A tyrosine near the end of the target's chain sits among strands that carry a second tyrosine, a histidine and two isoleucines, with charged side chains nearby. The target is a galectin from Strongyloidoidea, a member of a family of sugar-binding proteins, and the binder is a 63-residue minibinder.

Target sequence: MGIGDGVTLSFSKEEYNPSVPFSTSINGFATPQHIRIIGQCQKHAKRFYINFSNDSDIVFHFNVRFDEKCVVRNSTENGSWLEEERFEDSFPFHHCKIFTLDFIANENYVECKYDGQFFTEFSYRKWHTNVSSMEIQGDVELHYISVHKD

Starting binder: MEKADFYKAKAVDEDGVEWEIHFLRSKEGETQVYFIKNIATGEESPVEDFNIKYTILESKKIR

Folding the sequences together gives this model.
């Protein structure tokens, strides 16, 4: 019933204690939109992911993998995965620890911050991204999600 | 299962600046600020770079 159970998120919307798996419709992800996710990895978490998708493909896949100690980024084209991006200095996620993830929309890329600090950027691989949904699934508990215009 | 509780607080930093702060508390007792606002100016900012030490003056549960 709650807003977080597939209800369209609008700019300046908040979701308190949303369930996992979480999914929602969104109307694009463009400057100056900013999505904040506060969650907590489960005690024995192996993986969780966030997908930003359009009608056809995953535009941006952000996959936290404890079993590989890596955050894997990718996208799909015609339903097929493209080349994985794994380049970063460290794996900042910890079991049982509260985290804040910020996804900040830019013209040709999304900036990702972990606990307020730059983590990575993901350049869009397709002409225009018409992101229409976001979903979160896996071994994570979600406390708070917001969409901000700033 | 039990979910986080949400709070709204008035706080003051080391320079005497007053802030409206929204934070959550997990059932294990961990807290995380997710929104701040400068009371005097009304200016809002994400907390991504908030490293200022503050003292909570009052708070109330909002959820």
């Amino acid at each position: 019933m709650g807003i977080g159970d597939g209800v369209t998120l609008s700019f300046s919307k908040e979701e308190y204690n949303p369930s996992v798996p979480f999914s929602t419709s969104i109307n694009g992800f463009a400057t100056p939109q900013h999505i904040r996710i506060i969650g907590q990895c489960q005690k024995h978490a192996k993986r969780f992911y966030i997908n930003f998708s359009n009608d056809s493909d995953i535009v941006f896949h952000f996959n936290v993998r404890f079993d590989e100690k890596c955050v894997v980024r990718n996208s799909t084209e015609n339903g097929s995965w493209l080349e994985e991006e794994r380049f970063e200095d460290s794996f900042p996620f910890h079991h049982c620890k509260i985290f804040t993830l910020d996804f900040i929309a830019n013209e040709n890329y999304v900036e990702c911050k972990y606990d307020g600090q730059f983590f990575t950027e993901f350049s869009y691989r397709k002409w225009h991204t018409n992101v229409s949904s976001m979903e979160i699934q896996g071994d994570v508990e979600l406390h708070y999600i917001s969409v901000h215009k700033d | 299962m039990e979910k986080a509780d949400f709070y709204k607080a008035k706080a003051v930093d080391e320079d005497g600046v007053e802030w409206e702060i929204h934070f959550l508390r997990s059932k294990e007792g961990e807290t995380q600020v997710y929104f701040i606002k400068n009371i005097a100016t009304g200016e809002e900012s994400p907390v991504e770079d908030f490293n200022i030490k503050y003292t909570i003056l009052e708070s109330k549960k909002i959820r």

That tyrosine is target Y144. At the start, binder F6 rests against it and target Y16, while binder Y34 meets it and target I38. Each round changes the best design so far, the incumbent, and compares the result with it. Every structure and binding effect here is a model's prediction, not an experimental finding.

## Round 1: Y34F

Problem: What happens when Y34F removes a hydroxyl from the binder's third strand?

Solution: The change is predicted to be damaging. Like tyrosine, phenylalanine lies against target I38 and Y144 and keeps a backbone hydrogen bond to target R36. The contacts do not explain the drop.

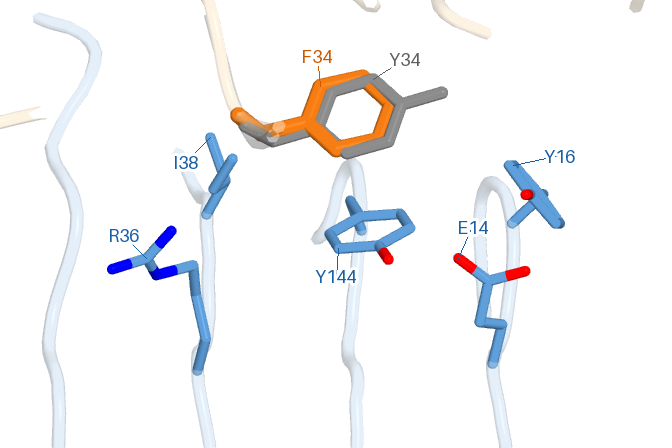
Y34F near target R36, I38 and Y144, with the old side chain gray, the new one orange and the target's residues blue. Dashes in these pictures mark polar contacts in a single prediction; only those that persist from model to model count as bonds in the text.

## Round 2: A4R

Problem: How does A4R fare in the binder's opening loop?

Solution: It scores below the incumbent. Alanine touches target H143 and makes a backbone hydrogen bond to target N17. Arginine keeps both, adds hydrogen bonds to target Q40 and H143, and reaches target I98. However, the binder shifts, and its L24 and E30 lose their contacts with H143 and I98 respectively. The long side chain may be displacing useful neighbours.

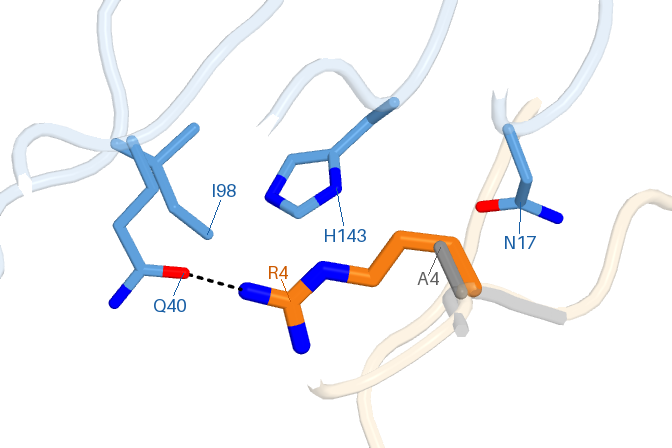
A4R with target N17, Q40, I98 and H143.

## Round 3: E48D

Problem: What does E48D do by shortening an acidic side chain in a binder loop?

Solution: The change is predicted to be advantageous, and it carries forward. Glutamate forms a salt bridge with target K113 and touches target G116, but also lies near the like-charged target D102. Aspartate has no persistent target contact here. Meanwhile, binder F50 settles against target T100 and D115, and binder E30 hydrogen-bonds to the backbone of target I98. Reduced repulsion and better seating nearby may outweigh the lost bridge.

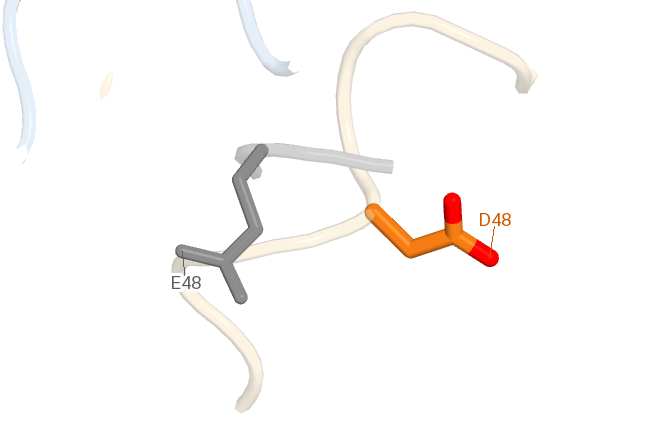
E48D with the old binder laid onto the new pose and no target residue close enough to draw.

## Round 4: Y34I and P46I

Problem: What follows from two isoleucines, Y34I in the binder's third strand and P46I in a loop?

Solution: The pair is predicted to be tolerated, scoring about level, so the incumbent stays. Position 34 keeps target Y144, loses target I38 and gains a backbone hydrogen bond to target R36. Position 46 trades its own backbone bond to R36 for contact with target L9, H34 and H148. Elsewhere, binder Q32, F35 and E44 gain contacts while F50 loses one. Gains and losses may cancel.

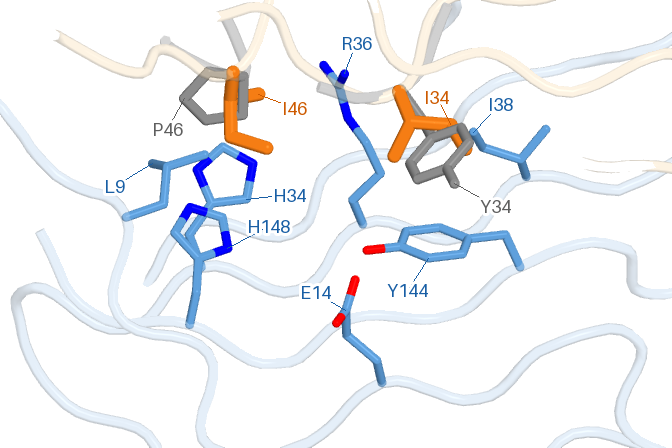
P46I and Y34I with target L9, H34, R36, I38, Y144 and H148.

## Round 5: F6W and P46E

Problem: How does the binder respond to F6W in its first strand, together with P46E?

Solution: This version scores below the incumbent. Tryptophan keeps target Y16 and Y144 and adds H143. Glutamate gives up proline's backbone bond to target R36, instead lying against target F11 and R36 and hydrogen-bonding to target S146 and H148. The binder moves, and its Q32 leaves target I38. That movement may cost more than the new contacts repay, though neither change can be singled out.

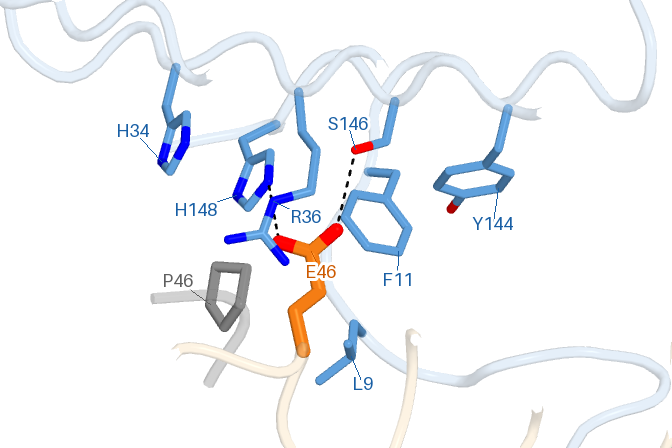
P46E with target residues including F11, R36, S146 and H148.

## Round 6: A4S and E28I

Problem: What comes of pairing two binder loop changes, A4S and E28I?

Solution: The prediction is heavily damaging. Serine keeps the backbone bond to target N17 and replaces alanine's packing against target H143 with a hydrogen bond. Isoleucine cannot make glutamate's hydrogen bond to target Q40 and only grazes that region. The binder shifts, pulling its L24 off H143 and its F50 off target T100 and D115. Either change could be responsible.

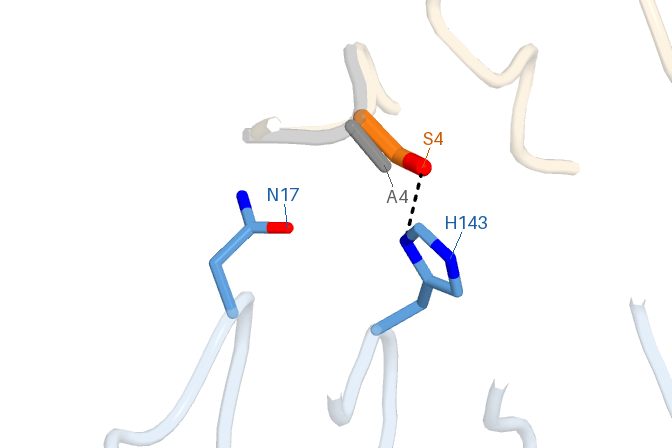
A4S beside target N17 and H143.

## Round 7: K3D

Problem: What is the effect of K3D, a charge reversal in the binder's opening loop?

Solution: It scores far below the incumbent. Both side chains touch target N17, but the binder sits differently with aspartate. An acid next to binder E2 may be unwelcome, although the contacts alone do not account for so large a loss.

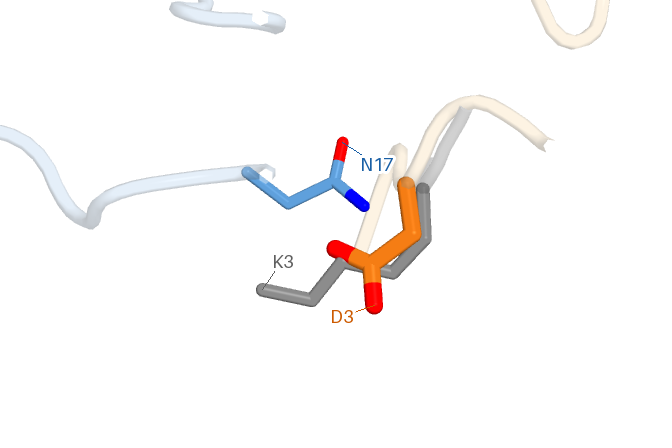
K3D beside target N17.

## Round 8: F6V

Problem: How does F6V, a smaller hydrophobic residue in the binder's first strand, compare?

Solution: F6V is predicted to be severely damaging. Phenylalanine lies against target Y16 and Y144, whereas the valine variant cannot be placed on the target with confidence. Valine is probably too short to span both tyrosines, which suggests that the ring anchors the binder.

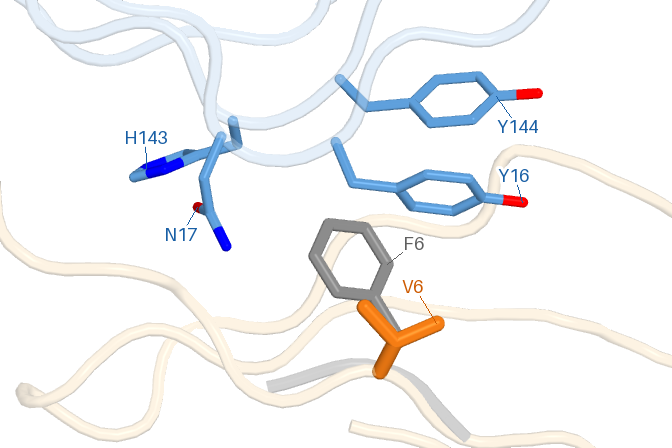
F6V laid onto the earlier design's pose, with target Y16, N17, H143 and Y144.

## Round 9: F50T

Problem: What happens when F50T puts a small polar residue in a binder loop?

Solution: The variant falls below the incumbent in the prediction. Phenylalanine covers target T100, D115 and G116, while threonine keeps no lasting target contact. A broad ring seems better able to reach this patch.

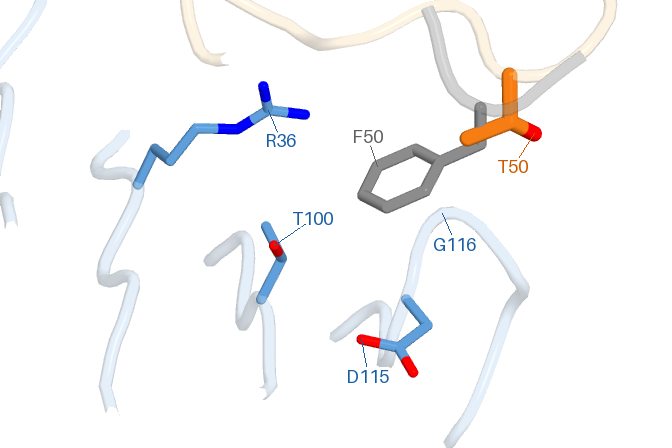
F50T with target R36, T100, D115 and G116.

## Round 10: S26N

Problem: What does S26N do in the binder's second strand?

Solution: It scores above the incumbent and replaces it. Serine only brushes target Q40 and H143, while asparagine rests against H143. Binder E30 also gains contact with target K97. The slightly longer side chain plausibly fills a gap while staying polar enough for these neighbours.

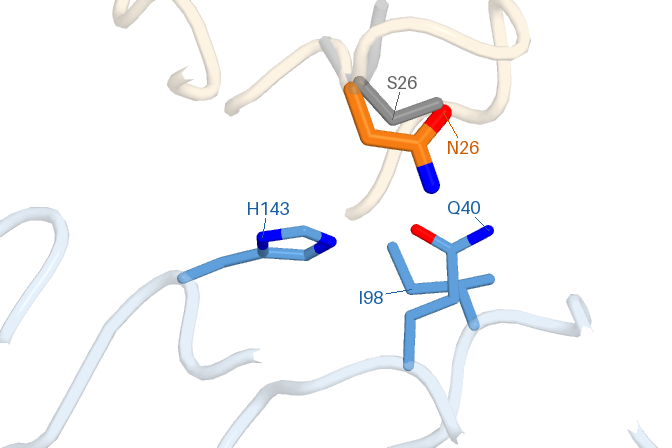
S26N with target Q40, I98 and H143.

## Round 11: Q32R and K60E

Problem: How do Q32R, in the binder's third strand, and K60E, in its fifth, fare together?

Solution: The pair is predicted to be advantageous, and both changes are kept. Glutamine touches target I38. Arginine lies along target I38 and I98, hydrogen-bonds to target T100 and forms a salt bridge with target D115. Its hydrocarbon stem suits the isoleucines, and its charged tip suits the polar residues beyond. Position 60 has no steady contact in either form, but without separate tests the gain belongs to the pair.

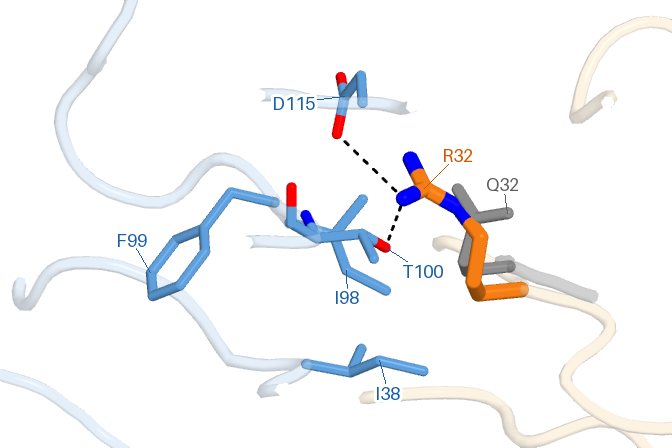
Q32R with target I38, I98, F99, T100 and D115.

## Round 12: K27A and I36R

Problem: What results from K27A in a binder loop and I36R in its third strand?

Solution: The combination scores above the incumbent, and both changes carry forward. Neither position holds a target contact before or after. Elsewhere, binder N26 switches its hydrogen bond from target Q40 to H143, binder Y34 gains contact with target I38, and binder D48 forms a salt bridge with target K113. The benefit appears indirect and cannot be assigned to one change.

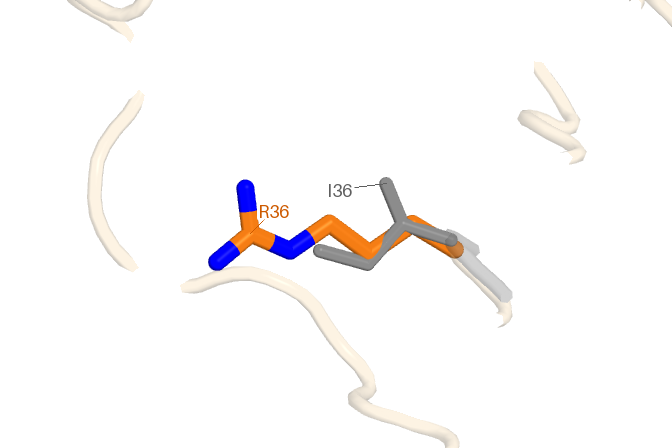
I36R in the binder, with no target residue close enough to draw.

## Round 13: N38R and F50T

Problem: How does F50T behave in this newer design, alongside N38R in the binder's third strand?

Solution: Together they are predicted to be damaging. Binder position 38 makes no steady target contact either way. Threonine stays against target D115 and hydrogen-bonds to its backbone, but loses the ring's contact with target T100. This agrees with round 9, though N38R may contribute.

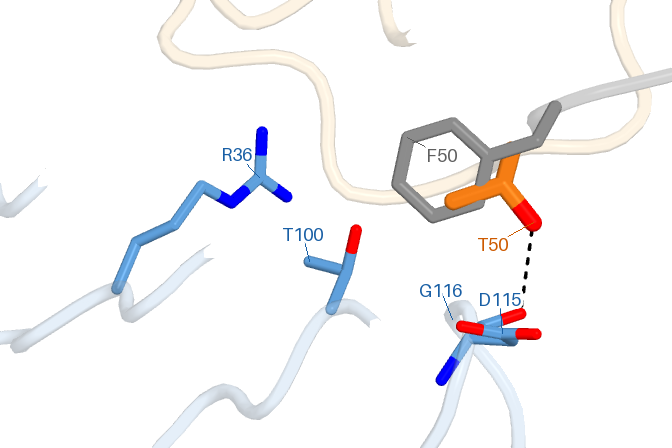
F50T with target R36, T100, D115 and G116.

## Round 14: E2R

Problem: What does E2R do by reversing a charge near the start of the binder?

Solution: It is predicted to be tolerated, with no clear gain, and the incumbent stays. Glutamate sits near the like-charged target E141, while arginine finds no steady partner. The repulsion may matter little at a chain end that is probably mobile.

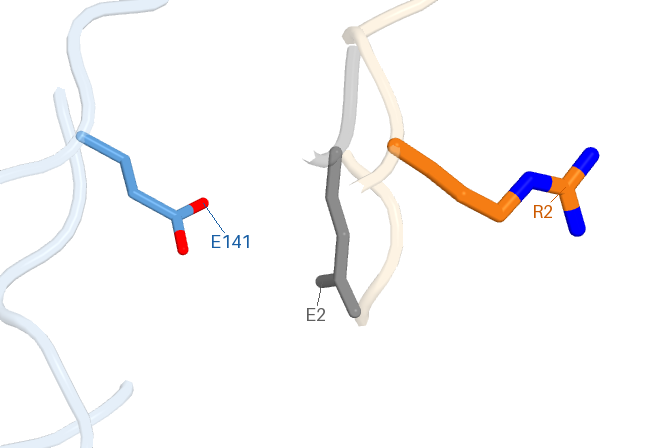
E2R near target E141.

## Round 15: A4L and E44R

Problem: What follows from A4L in the binder's opening loop and E44R in its fourth strand?

Solution: This design scores below the incumbent. Leucine keeps alanine's contacts with target N17 and H143, but binder L24 and N26 both lose H143. Glutamate pairs backbone to backbone with target V7, touches T8 and hydrogen-bonds to the backbone of L9, whereas arginine merely skims that target loop. Crowding at position 4 and the loosened loop are both plausible causes.

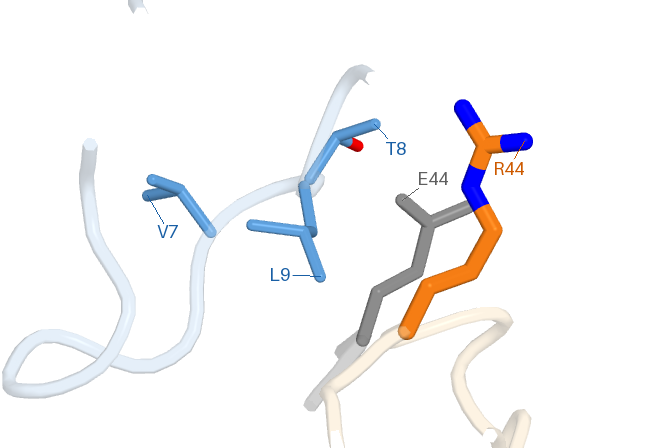
E44R with target V7, T8 and L9.

## Round 16: V47L

Problem: What is the effect of V47L, which adds one carbon in a binder loop?

Solution: The change is predicted to be damaging. Both residues make a backbone hydrogen bond to target R36, and binder E30 even gains a hydrogen bond to target Q40. The contacts leave the loss unexplained.

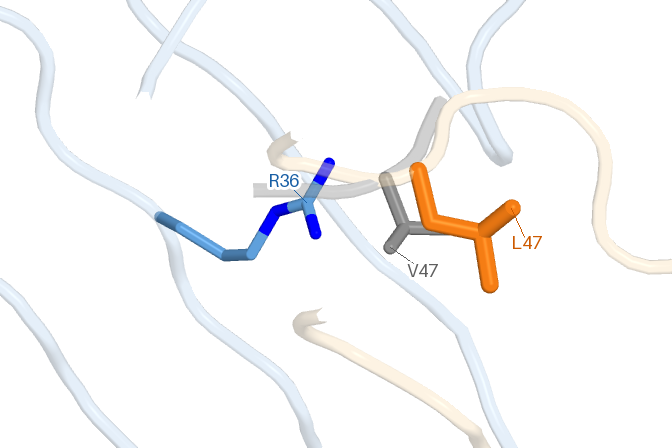
V47L beside target R36.

## What this target wants

The best design is the one from round 12, carrying S26N, K27A, Q32R, I36R, E48D and K60E. It scores far above the start, and its interface is predicted with confidence.

Final binder: MEKADFYKAKAVDEDGVEWEIHFLRNAEGETRVYFRKNIATGEESPVDDFNIKYTILESEKIR

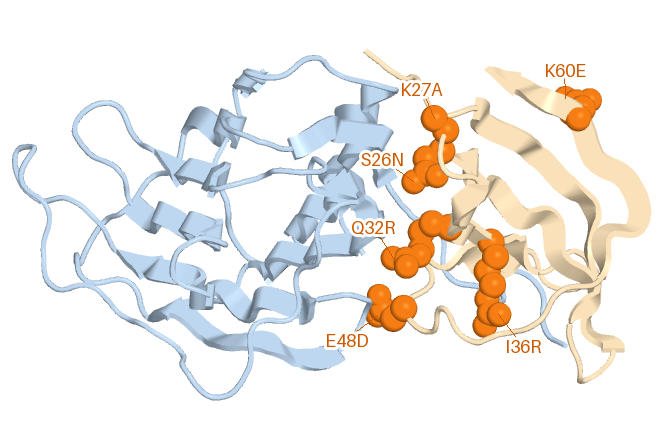
The whole final complex, with the target pale blue, the binder pale orange and side chains that differ from the start as orange spheres.

The predictions favor aromatic rings at three binder positions: F6 against target Y16 and Y144, Y34 against target I38 and Y144, and F50 against target T100 and D115. Shrinking F6 is especially costly. Position 34 is less clear-cut, since phenylalanine loses ground while isoleucine is tolerated alongside P46I.

Around target H143, they favor binder A4, L24 and the modest polar side chain of N26. Every design that replaces A4 scores lower and loses L24's contact with that histidine, though only arginine is tested alone. Binder R32, introduced with K60E, suits the stretch from target I38 and I98 to D115.

At position 48, the shorter acid is preferred. It ends up bridging target R36 and K113, although it still lies near target D102. The favored design also keeps binder E44 along target V7 to L9, and the backbone bonds from binder P46 and V47 to target R36.

The predictions argue against aspartate at binder position 3, threonine at 50 and leucine at 47. They also discourage adding hydrogen bonds at the expense of existing packing, since several variants that do so sit differently on the target and score lower.